The starting design was a 73-residue minibinder posed against a Sel1 repeat family protein from a Gammaproteobacteria bacterium. Every structure and every binding outcome below was computed, not measured.

Target sequence: MIFAEERSSTTQFELGQMFRKAEPRSKDFSKAAEWFTHSAEHGYRKAQFKIGVMYARGLGVKCDYVRAYAWLKIAAAQGSHRAIVYLKKLASKMQIDQLSRGHVLARYYYQTYVAAFAT

Starting design: SRSRSSGADLDALEFDELTRYLFDNDNDDDDDAEAAPSPSYLAFRRYIRRGLAAGRGTAADLALDYVPGKASQ

Co-folded model of the target and the binder:
């Protein structure tokens, strides 16, 4: 793997997948979350879904329903079927103030990590 | 070819089992081409289609406004 390719959103996603599938579990999840985050911040829908789930379950990151909601929301806005289904389950576990904060954060994430790459 | 045209019933899975199915199993191919969209996703697509037809905003604005869960909107 050449360092220049580590910047592409799909390559970053594949690095996240590699660490997710490897052992030991907790250490690999932390590296997986790091690479999925890089990929998600480059607009990659699959990575936005993965990091969203990781925040929802505290996998490699501190559990944070608000960030989970926001990442899953923008994955859904980009057409992720799985994100819509997962959001429904996640939202049922969130307090109203968490949902409000998640909504605000999702708009910020969309403008920053999705809309910025439209032009 | 195997004709499981509908995938797992994702809406029926508990949160832990859904997480396992979507995250732990390497089933990433649905992000591009889901063979049988779940009822939750079909409801979401209907919401988007109706909002676009009503002139309520862009698809992205509608998706960001969508409230999944208790209202089933």
């Amino acid at each position: 793997m050449i360092f220049a390719e580590e910047r592409s959103s799909t390559t970053q996603f594949e690095l996240g997948q590699m660490f997710r599938k490897a052992e030991p579990r907790s250490k690999d999840f932390s590296k997986a979350a790091e690479w999925f985050t890089h990929s998600a911040e480059h607009g990659y829908r699959k990575a936005q879904f993965k990091i969203g789930v990781m925040y929802a379950r505290g996998l490699g990151v501190k559990c944070d329903y608000v960030r989970a909601y926001a990442w899953l929301k923008i994955a859904a806005a980009q057409g992720s079927h799985r994100a819509i289904v997962y959001l429904k389950k996640l939202a049922s576990k969130m307090q109203i103030d968490q949902l409000s904060r998640g909504h605000v954060l999702a708009r910020y994430y969309y403008q920053t990590y999705v809309a910025a790459f439209a032009t | 070819s195997r004709s499981r045209s509908s995938g797992a019933d994702l809406d029926a899975l508990e949160f832990d089992e859904l997480t396992r199915y979507l995250f732990d199993n390497d089933n990433d191919d649905d992000d591009d081409a889901e063979a049988a969209p779940s009822p939750s996703y079909l409801a979401f697509r209907r919401y988007i289609r109706r909002g676009l037809a009503a002139g309520r905003g862009t698809a992205a604005d509608l998706a960001l406004d969508y409230v999944p869960g208790k209202a089933s909107q």

In the starting model, the binder's helix 2 ran across the middle of the contact area. Its Phe15 packed against the target's Arg57, Tyr86, Lys89, Leu90 and Lys93, its Leu18 and Leu22 also met the target's Tyr86, and its Phe23 sat among the target's Arg20, Lys50, Val53, Met54 and Leu59. Several binder acids faced basic target residues: Asp16 paired with Arg57, Asp26 with Arg20 and Lys21, Asp28 with Lys50, and both Asp61 and Asp65 with Arg107. On helix 4, the binder's Tyr41 and Phe44 rested on the target's Ile84. On helix 5, its Leu64 packed against the target's Ala106, Arg107 and Tyr110.

Trial 1 made two replacements in the binder's helix 3, Asp31 to Ala and Asp32 to Glu. The pair was favored by the calculation and became the incumbent. Asp31 had only grazed the target's Arg45, and Ala31 touched nothing steadily. Asp32 had also lacked a steady partner, whereas Glu32 formed a salt bridge with the target's Arg82, perhaps because the longer acid reached further. The binder's neighboring Asp29 gained hydrogen bonds to the target's His81. The two replacements were not tested apart.

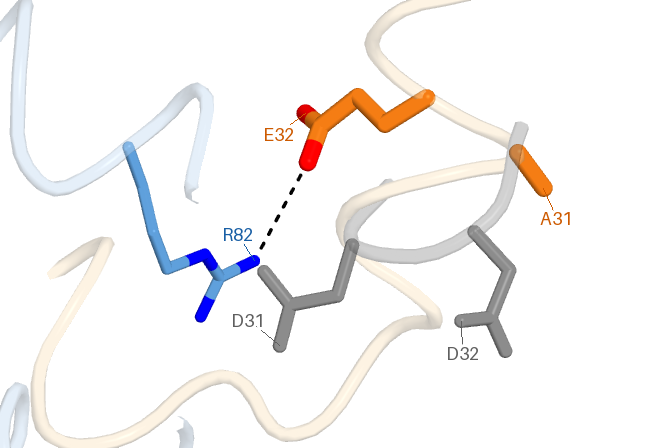
Asp31 to Ala and Asp32 to Glu, with the old side chains gray, the new ones orange and the target's Arg82 blue; the old binder is laid onto the new pose. Each close-up shows one of several predicted models, with close polar atoms joined by dashes; a bond that most other predictions lack is treated as absent in the text.

Trial 2 combined Asp11 to Gly in helix 1 with Phe23 to Lys in helix 2. This variant was predicted to bind far more weakly, and the incumbent stood. Phe23 had packed among the target's Arg20, Phe29, Lys50, Val53, Met54 and Leu59; the backbone of Asp11 had hydrogen-bonded to the target's Lys89. The new model was too uncertain for its contacts to be read, but a charged lysine probably suits that largely greasy pocket, edged by basic residues, poorly.

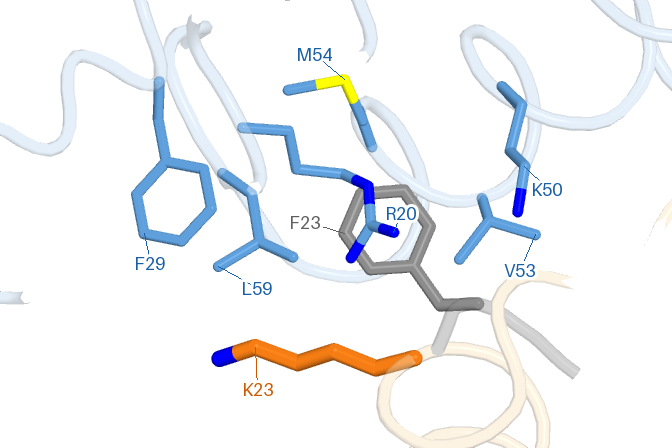
Phe23 to Lys, with the target's Arg20, Phe29, Lys50, Val53, Met54 and Leu59.

Trial 3 tested a single replacement in helix 2, Phe15 to Leu. Predicted binding stayed about level, so the incumbent was kept. Leu15 still packed on the target's Tyr86, Lys89 and Lys93 but lost Arg57 and Leu90, as might be expected of a smaller side chain without a ring. Elsewhere, the binder's Thr19 lost its packing on the target's Arg57 and Tyr86, while its Leu22 gained Val85.

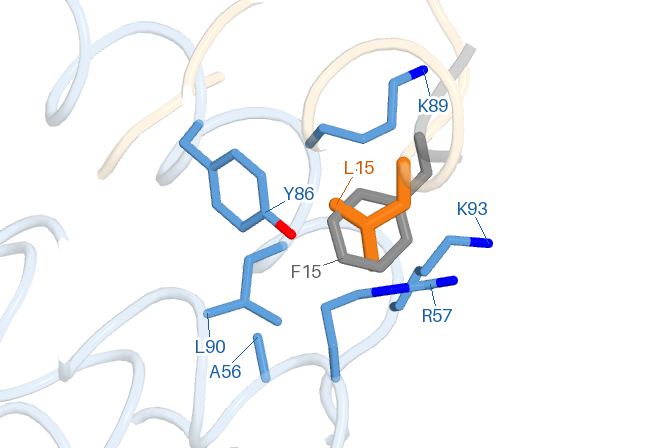
Phe15 to Leu, with the target's Ala56, Arg57, Tyr86, Lys89, Leu90 and Lys93.

Trial 4 brought together Leu10 to Val in helix 1, Asp26 to Thr in a loop and Leu64 to Met in helix 5. The calculation put this variant roughly even with the incumbent, which was not replaced. Thr26 gave up the hydrogen bond to the target's Gln17 and the salt bridges to its Arg20, Lys21 and Lys50. The binder's Asp28, however, now bonded to Gln17 and Lys50, which may have offset part of that loss. Val10 packed on the target's Val85, and Met64 added Lys73 and Ile74 to its packing while losing a backbone hydrogen bond to His103.

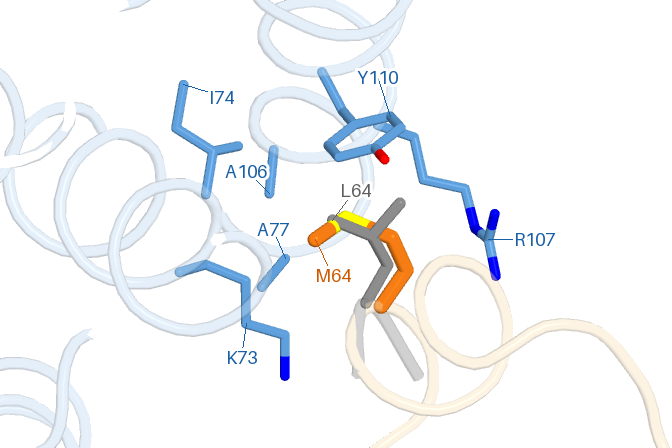
Leu64 to Met, with the target's Lys73, Ile74, Ala77, Ala106, Arg107 and Tyr110.

Trial 5 paired Asp11 to Met in helix 1 with Asn27 to Met in a loop. The result was a far poorer predicted binder, and neither replacement was carried forward. The contacts do not account for so large a drop: Met11 kept the backbone hydrogen bond to the target's Lys89 and added packing on Lys88 and Lys89. Met27 lost only a slight touch on the target's Arg82, and the binder's Asp29 lost a hydrogen bond to His81.

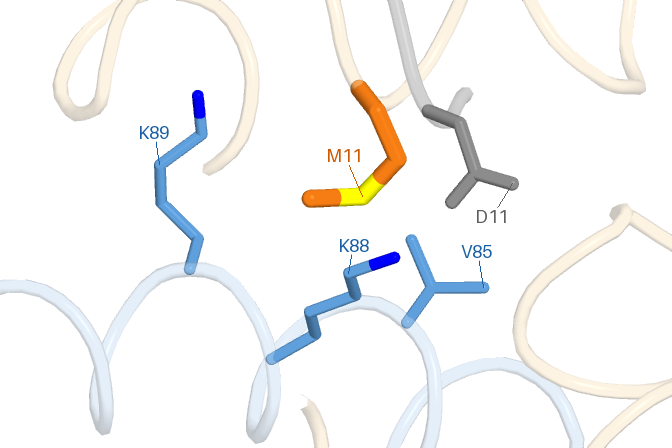
Asp11 to Met, with the target's Val85, Lys88 and Lys89.

Trial 6 changed one loop residue near the binder's C-terminus, Val67 to Glu. The replacement was expected to help, and the variant became the new incumbent. Val67 had brushed the target's Lys73; Glu67 brushed Lys73 and His103, still lightly. An acid near a lysine is plausibly better placed than a valine, though such slight contacts explain little.

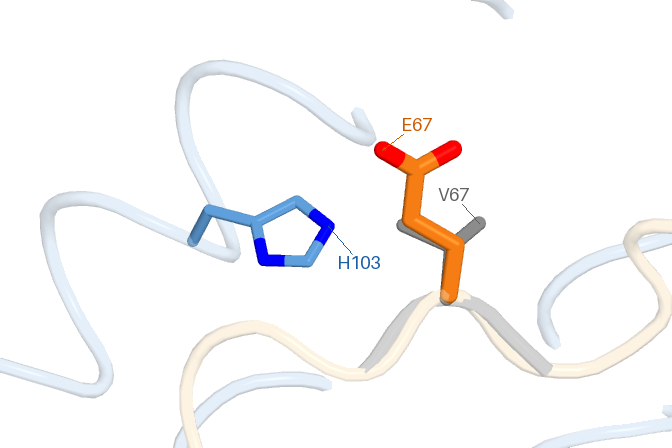
Val67 to Glu, with the target's His103.

Trial 7 joined Asp26 to Lys in the loop after helix 2 with Phe44 to Val in helix 4. It was strongly disfavored by the calculation, and the incumbent remained. Val44 still packed on the target's Ile84. Lys26 lost every steady contact that Asp26 had made with the target's Gln17, Arg20, Lys21 and Lys50, and the binder's Asp24 lost its salt bridge with Arg20. Like charges probably repelled at position 26, although the pair was not separated.

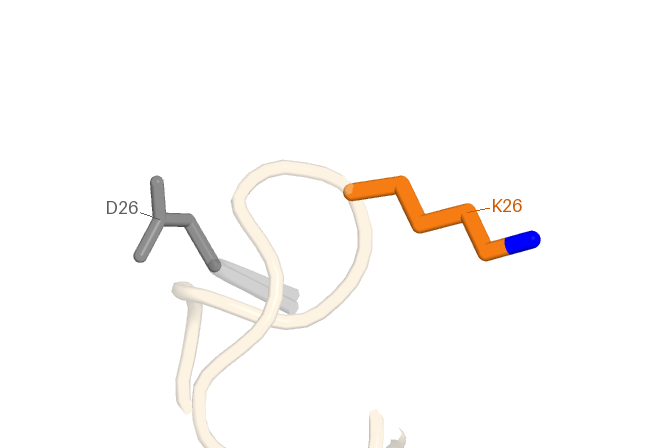
Asp26 to Lys, with the old binder laid onto the new pose; no target residue is close enough to be drawn.

Trial 8 combined Leu10 to Glu in helix 1 with Asn27 to Leu in the loop. The variant was predicted to bind much more weakly than the incumbent and was set aside. Leu10 had lightly touched the target's His81 and Val85; Glu10 only grazed Val85, a greasy neighbor that offers an acid little. Leu27 kept the backbone hydrogen bond to the target's Arg82. These small changes leave most of the drop unexplained.

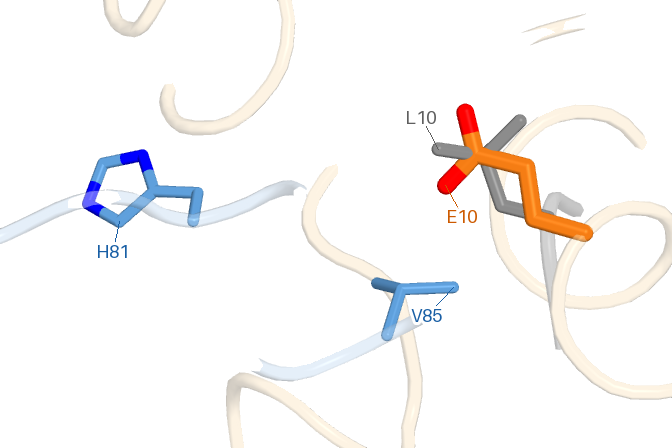
Leu10 to Glu, with the target's His81 and Val85.

Trial 9 returned to Phe15 to Leu, now in the incumbent carrying Glu67. This time the replacement was expected to hurt badly, and it was not retained. The binder's modelled pose shifted, and Leu15 packed on the target's Phe29 instead of its former five neighbors. The binder also lost the backbone hydrogen bonds from Asp11 and Leu13 to the target's Lys89 and the salt bridge from Asp16 to Arg57. A smaller side chain may hold this pose less firmly, but trial 3 had shown no such shift.

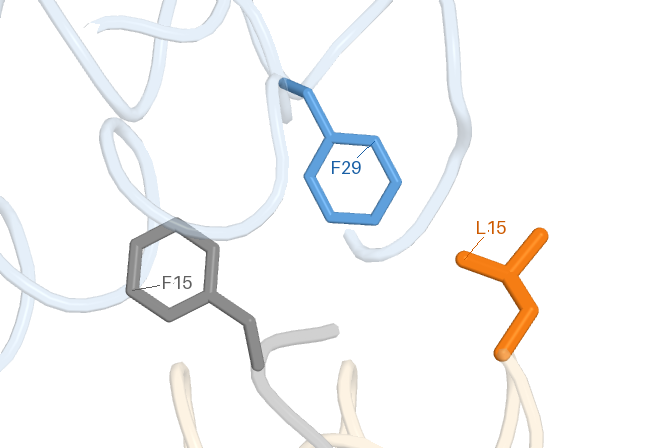
Phe15 to Leu, with the target's Phe29 and the old binder laid onto the new pose.

Trial 10 made three replacements: Leu13 to Asp in a loop, and Asp61 to Ala and Ala63 to Leu in helix 5. The outcome was a far poorer predicted binder, leaving the incumbent in place. Asp61 had formed a salt bridge with the target's Arg107, which alanine cannot do. Ala63 had packed on the target's Ala77, and the backbone of Leu13 had bonded to Lys89. The new pose was not reliable enough to show what replaced these contacts.

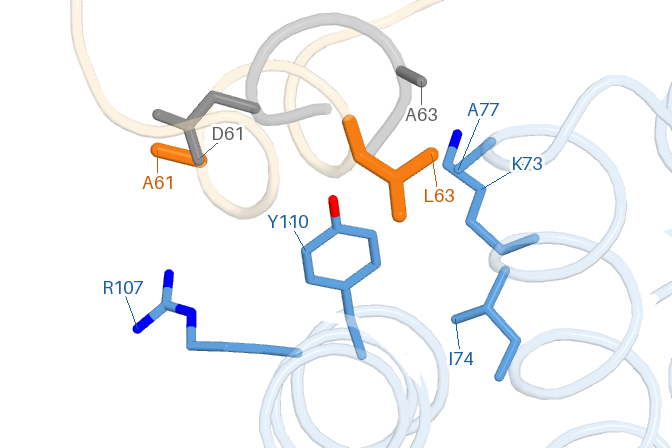
Ala63 to Leu and Asp61 to Ala, with the target's Lys73, Ile74, Ala77, Arg107 and Tyr110.

Trial 11 altered two loop positions, Ser38 to Leu and Gly69 to Asp. The calculation disfavored the pair heavily, and the incumbent was unchanged. Ser38 had hydrogen-bonded to the target's His81 through both backbone and side chain, and leucine has no polar side-chain group to do the same. Gly69 had only skimmed the target's Lys88. No trustworthy new contacts could be assigned.

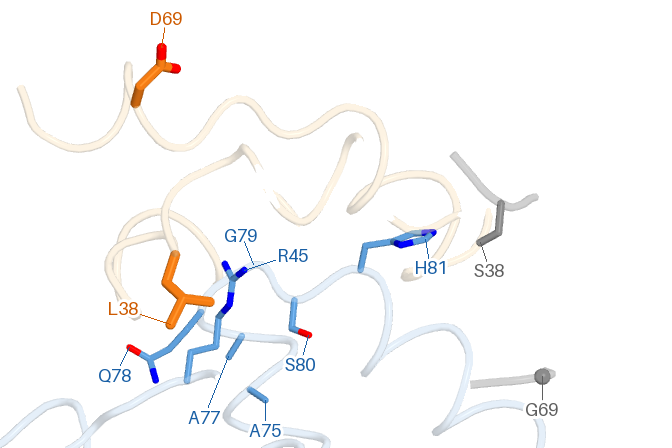
Ser38 to Leu and Gly69 to Asp, with the target's Arg45, Ala75, Ala77, Gln78, Gly79, Ser80 and His81; the variant is laid onto the earlier design's pose.

Trial 12 combined Leu13 to Lys, Phe15 to Tyr and, in helix 4, Tyr41 to Leu. It was predicted to bind far more weakly, so the incumbent held. Lys13 lost the backbone hydrogen bond to the target's Lys89, Tyr15 packed only on Phe29, and Leu41 kept His81 but lost Ile84. Placing a lysine near the target's Lys89 was probably unfavorable, though the three effects cannot be divided.

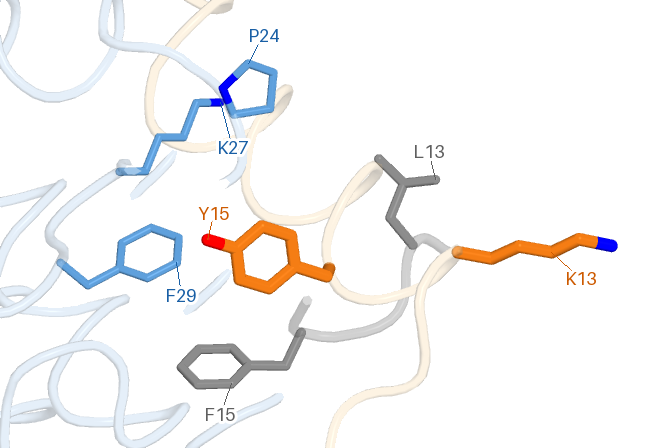
Phe15 to Tyr and Leu13 to Lys, with the target's Pro24, Lys27 and Phe29; the old binder is laid onto the new pose.

Trial 13 introduced Ser6 to Arg in helix 1, with Asp28 to Glu and Pro37 to Arg in helix 3. Together they gave a better predicted binder, which became the incumbent. Asp28 had no steady contact in the previous incumbent; Glu28 hydrogen-bonded to the target's Gln17 and formed salt bridges with Lys50 and Arg82, plausibly owing to its longer side chain. Neither new arginine held a steady target contact. The contacts therefore point to position 28, but no variant isolated it.

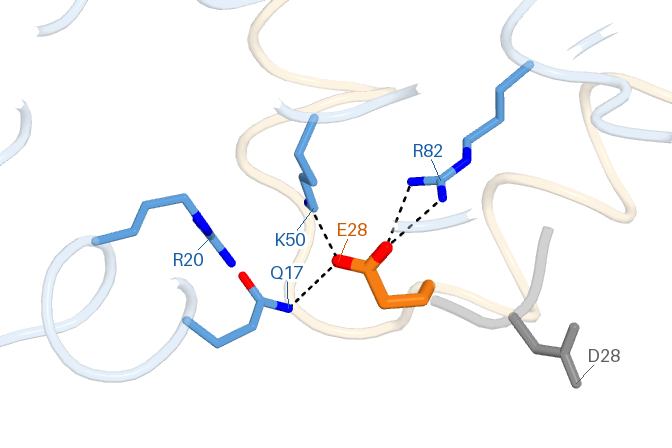
Asp28 to Glu, with the target's Gln17, Arg20, Lys50 and Arg82; the old binder is laid onto the new pose.

Trial 14 placed Phe15 to Leu alongside Tyr21 to Val, both in helix 2. The variant was a poorer predicted binder than the incumbent and went no further. The pose shifted again, with Leu15 on the target's Phe29 and the binder's Asp16 parted from Arg57. Val21 gained packing on the target's Phe49 and a backbone hydrogen bond to Lys50, gains that evidently did not make up for the rest.

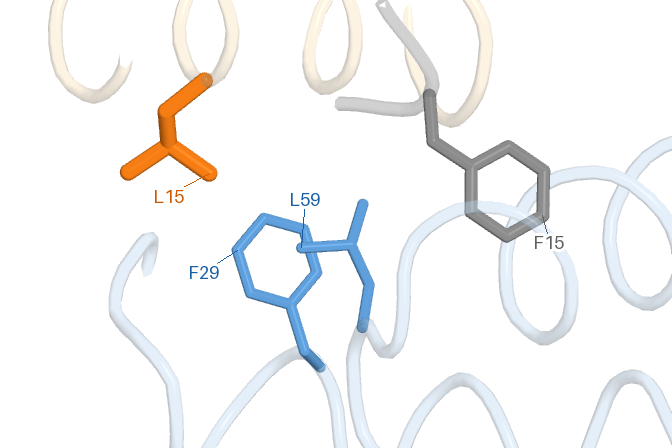
Phe15 to Leu, with the target's Phe29 and Leu59; the old binder is laid onto the new pose.

Trial 15 made two helix 3 replacements, Glu28 to Tyr and Ala36 to Tyr. The pair was expected to hurt, and the incumbent was kept. Tyr28 packed on the target's His81 and Arg82 but gave up Gln17 and the salt bridges to Lys50 and Arg82, which an uncharged side chain could not keep. Ala36 had packed on His81, while Tyr36 found no steady contact.

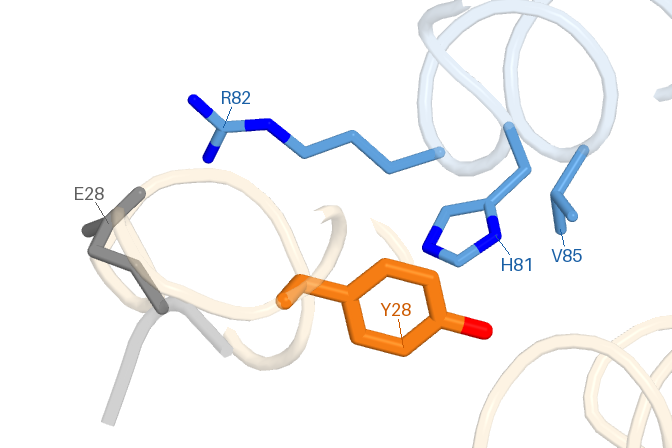
Glu28 to Tyr, with the target's His81, Arg82 and Val85; the old binder is laid onto the new pose.

Trial 16 tested Phe15 to Leu alone once more, in the incumbent carrying Glu28. Predicted binding was essentially unchanged, and the replacement was not adopted. As in trial 3, Leu15 held the target's Tyr86, Lys89 and Lys93 and lost Arg57 and Leu90, in keeping with its smaller size.

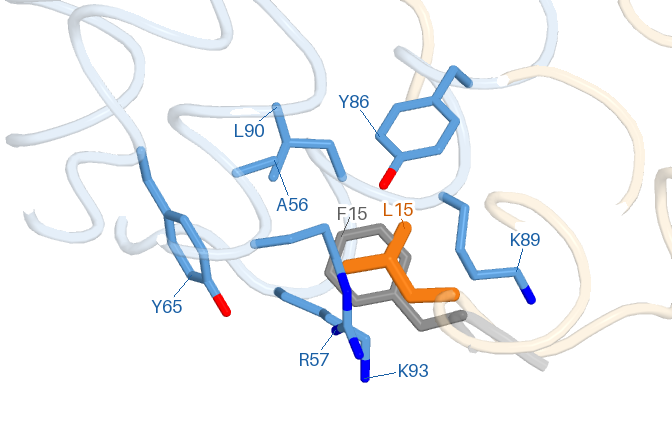
Phe15 to Leu, with the target's Ala56, Arg57, Tyr65, Tyr86, Lys89, Leu90 and Lys93.

Trial 17 changed two loop residues, Leu13 to Phe and Pro68 to Leu. The variant was predicted to bind far more weakly, and the incumbent stayed. The backbone of Leu13 had bonded to the target's Lys89, and Pro68 had packed on Tyr69 and Leu87. Both new residues were still greasy, so polarity offers no explanation, and the uncertain new pose supplies none.

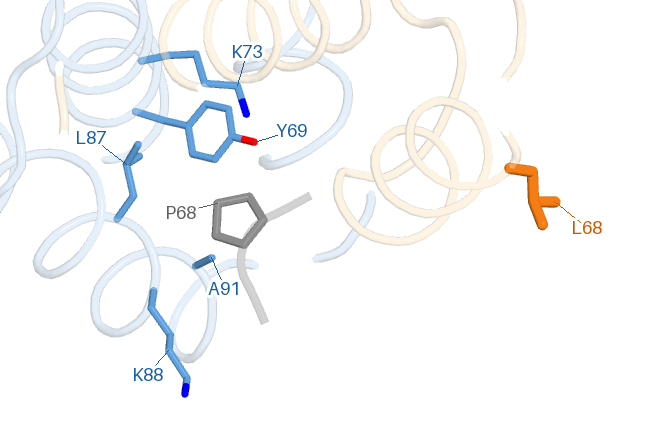
Pro68 to Leu, with the target's Tyr69, Lys73, Leu87, Lys88 and Ala91; the variant is laid onto the earlier design's pose.

Trial 18 combined Phe15 to Tyr with Leu22 to Lys, both in helix 2. The calculation disfavored the pair, and the incumbent remained. Tyr15 kept the target's Arg57, Lys89 and Lys93 but lost Tyr86 and Leu90. Lys22 kept Arg82 but lost Phe49 and Val85, and its positive charge probably sat uneasily beside that arginine.

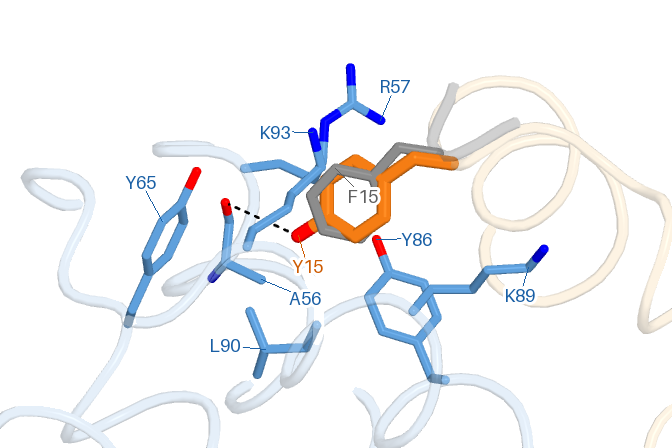
Phe15 to Tyr, with the target's Ala56, Arg57, Tyr65, Tyr86, Lys89, Leu90 and Lys93.

Trial 19 paired Phe15 to Asp in helix 2 with Ala31 to Asp in helix 3. This was a poorer predicted binder, and the incumbent was not displaced. Asp15 gained salt bridges with the target's Arg57 and Lys93 but lost its packing on Tyr86 and Leu90; the new charge pairs may not have repaid the lost greasy contact. Asp31 merely grazed Arg82, on which Ala31 had packed.

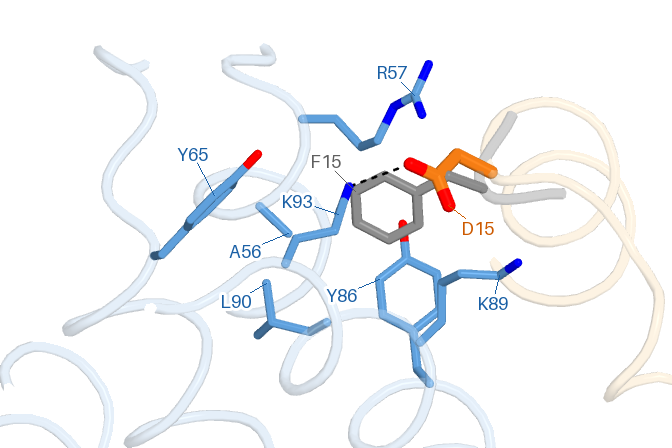
Phe15 to Asp, with the target's Ala56, Arg57, Tyr65, Tyr86, Lys89, Leu90 and Lys93.

The overall best was therefore the variant from trial 13, predicted to bind far more tightly than the starting design. It carried Ser6 to Arg, Asp28 to Glu, Asp31 to Ala, Asp32 to Glu, Pro37 to Arg and Val67 to Glu.

Best design: SRSRSRGADLDALEFDELTRYLFDNDNEDDAEAEAARSPSYLAFRRYIRRGLAAGRGTAADLALDYEPGKASQ

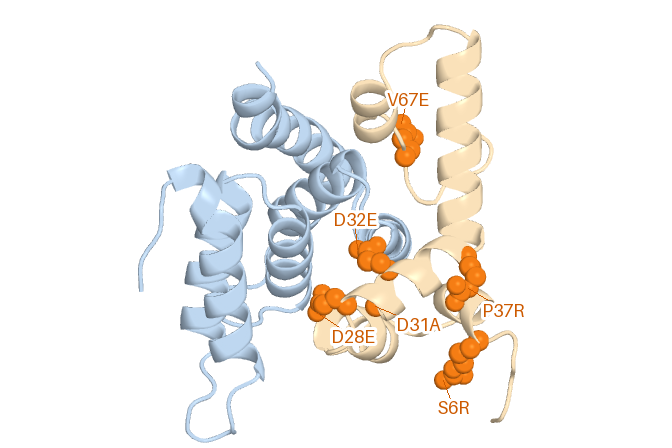
The whole final complex, with the target pale blue, the binder pale orange and the side chains that differ from the start shown as orange spheres.

For this target, the predictions favored a greasy core on the binder's helix 2 with acids around it. Position 15 did best with a large greasy side chain: Phe was never surpassed, Leu alone was level twice and far worse once, and Tyr and Asp appeared only in poorer combinations. Phe at 23 and Leu at 22 suited their pockets, and lysine at either featured in a losing pair.

Around that core, the target's Arg20, Lys50 and Arg82 favored acids. Glu at 28 and 32 came with predicted gains, though always in company, and Glu at 67 helped on its own. At 26, Lys belonged to a far poorer pair, yet Thr was tolerated alongside other changes, so the acid there looked useful rather than proven essential. Small Ala residues at 31 and 36 fitted beside the target's Arg82 and His81, and the pairs that enlarged them fared worse.

The predictions also advised leaving the loop at Leu13 alone, since Asp, Lys and Phe there all came in far poorer combinations. The same caution, with the same doubt about shared blame, applied to Asp11, Asn27, Ser38, Asp61, Ala63 and Pro68. Above all, they warned against adding positive charge where the binder meets the target's lysines and arginines.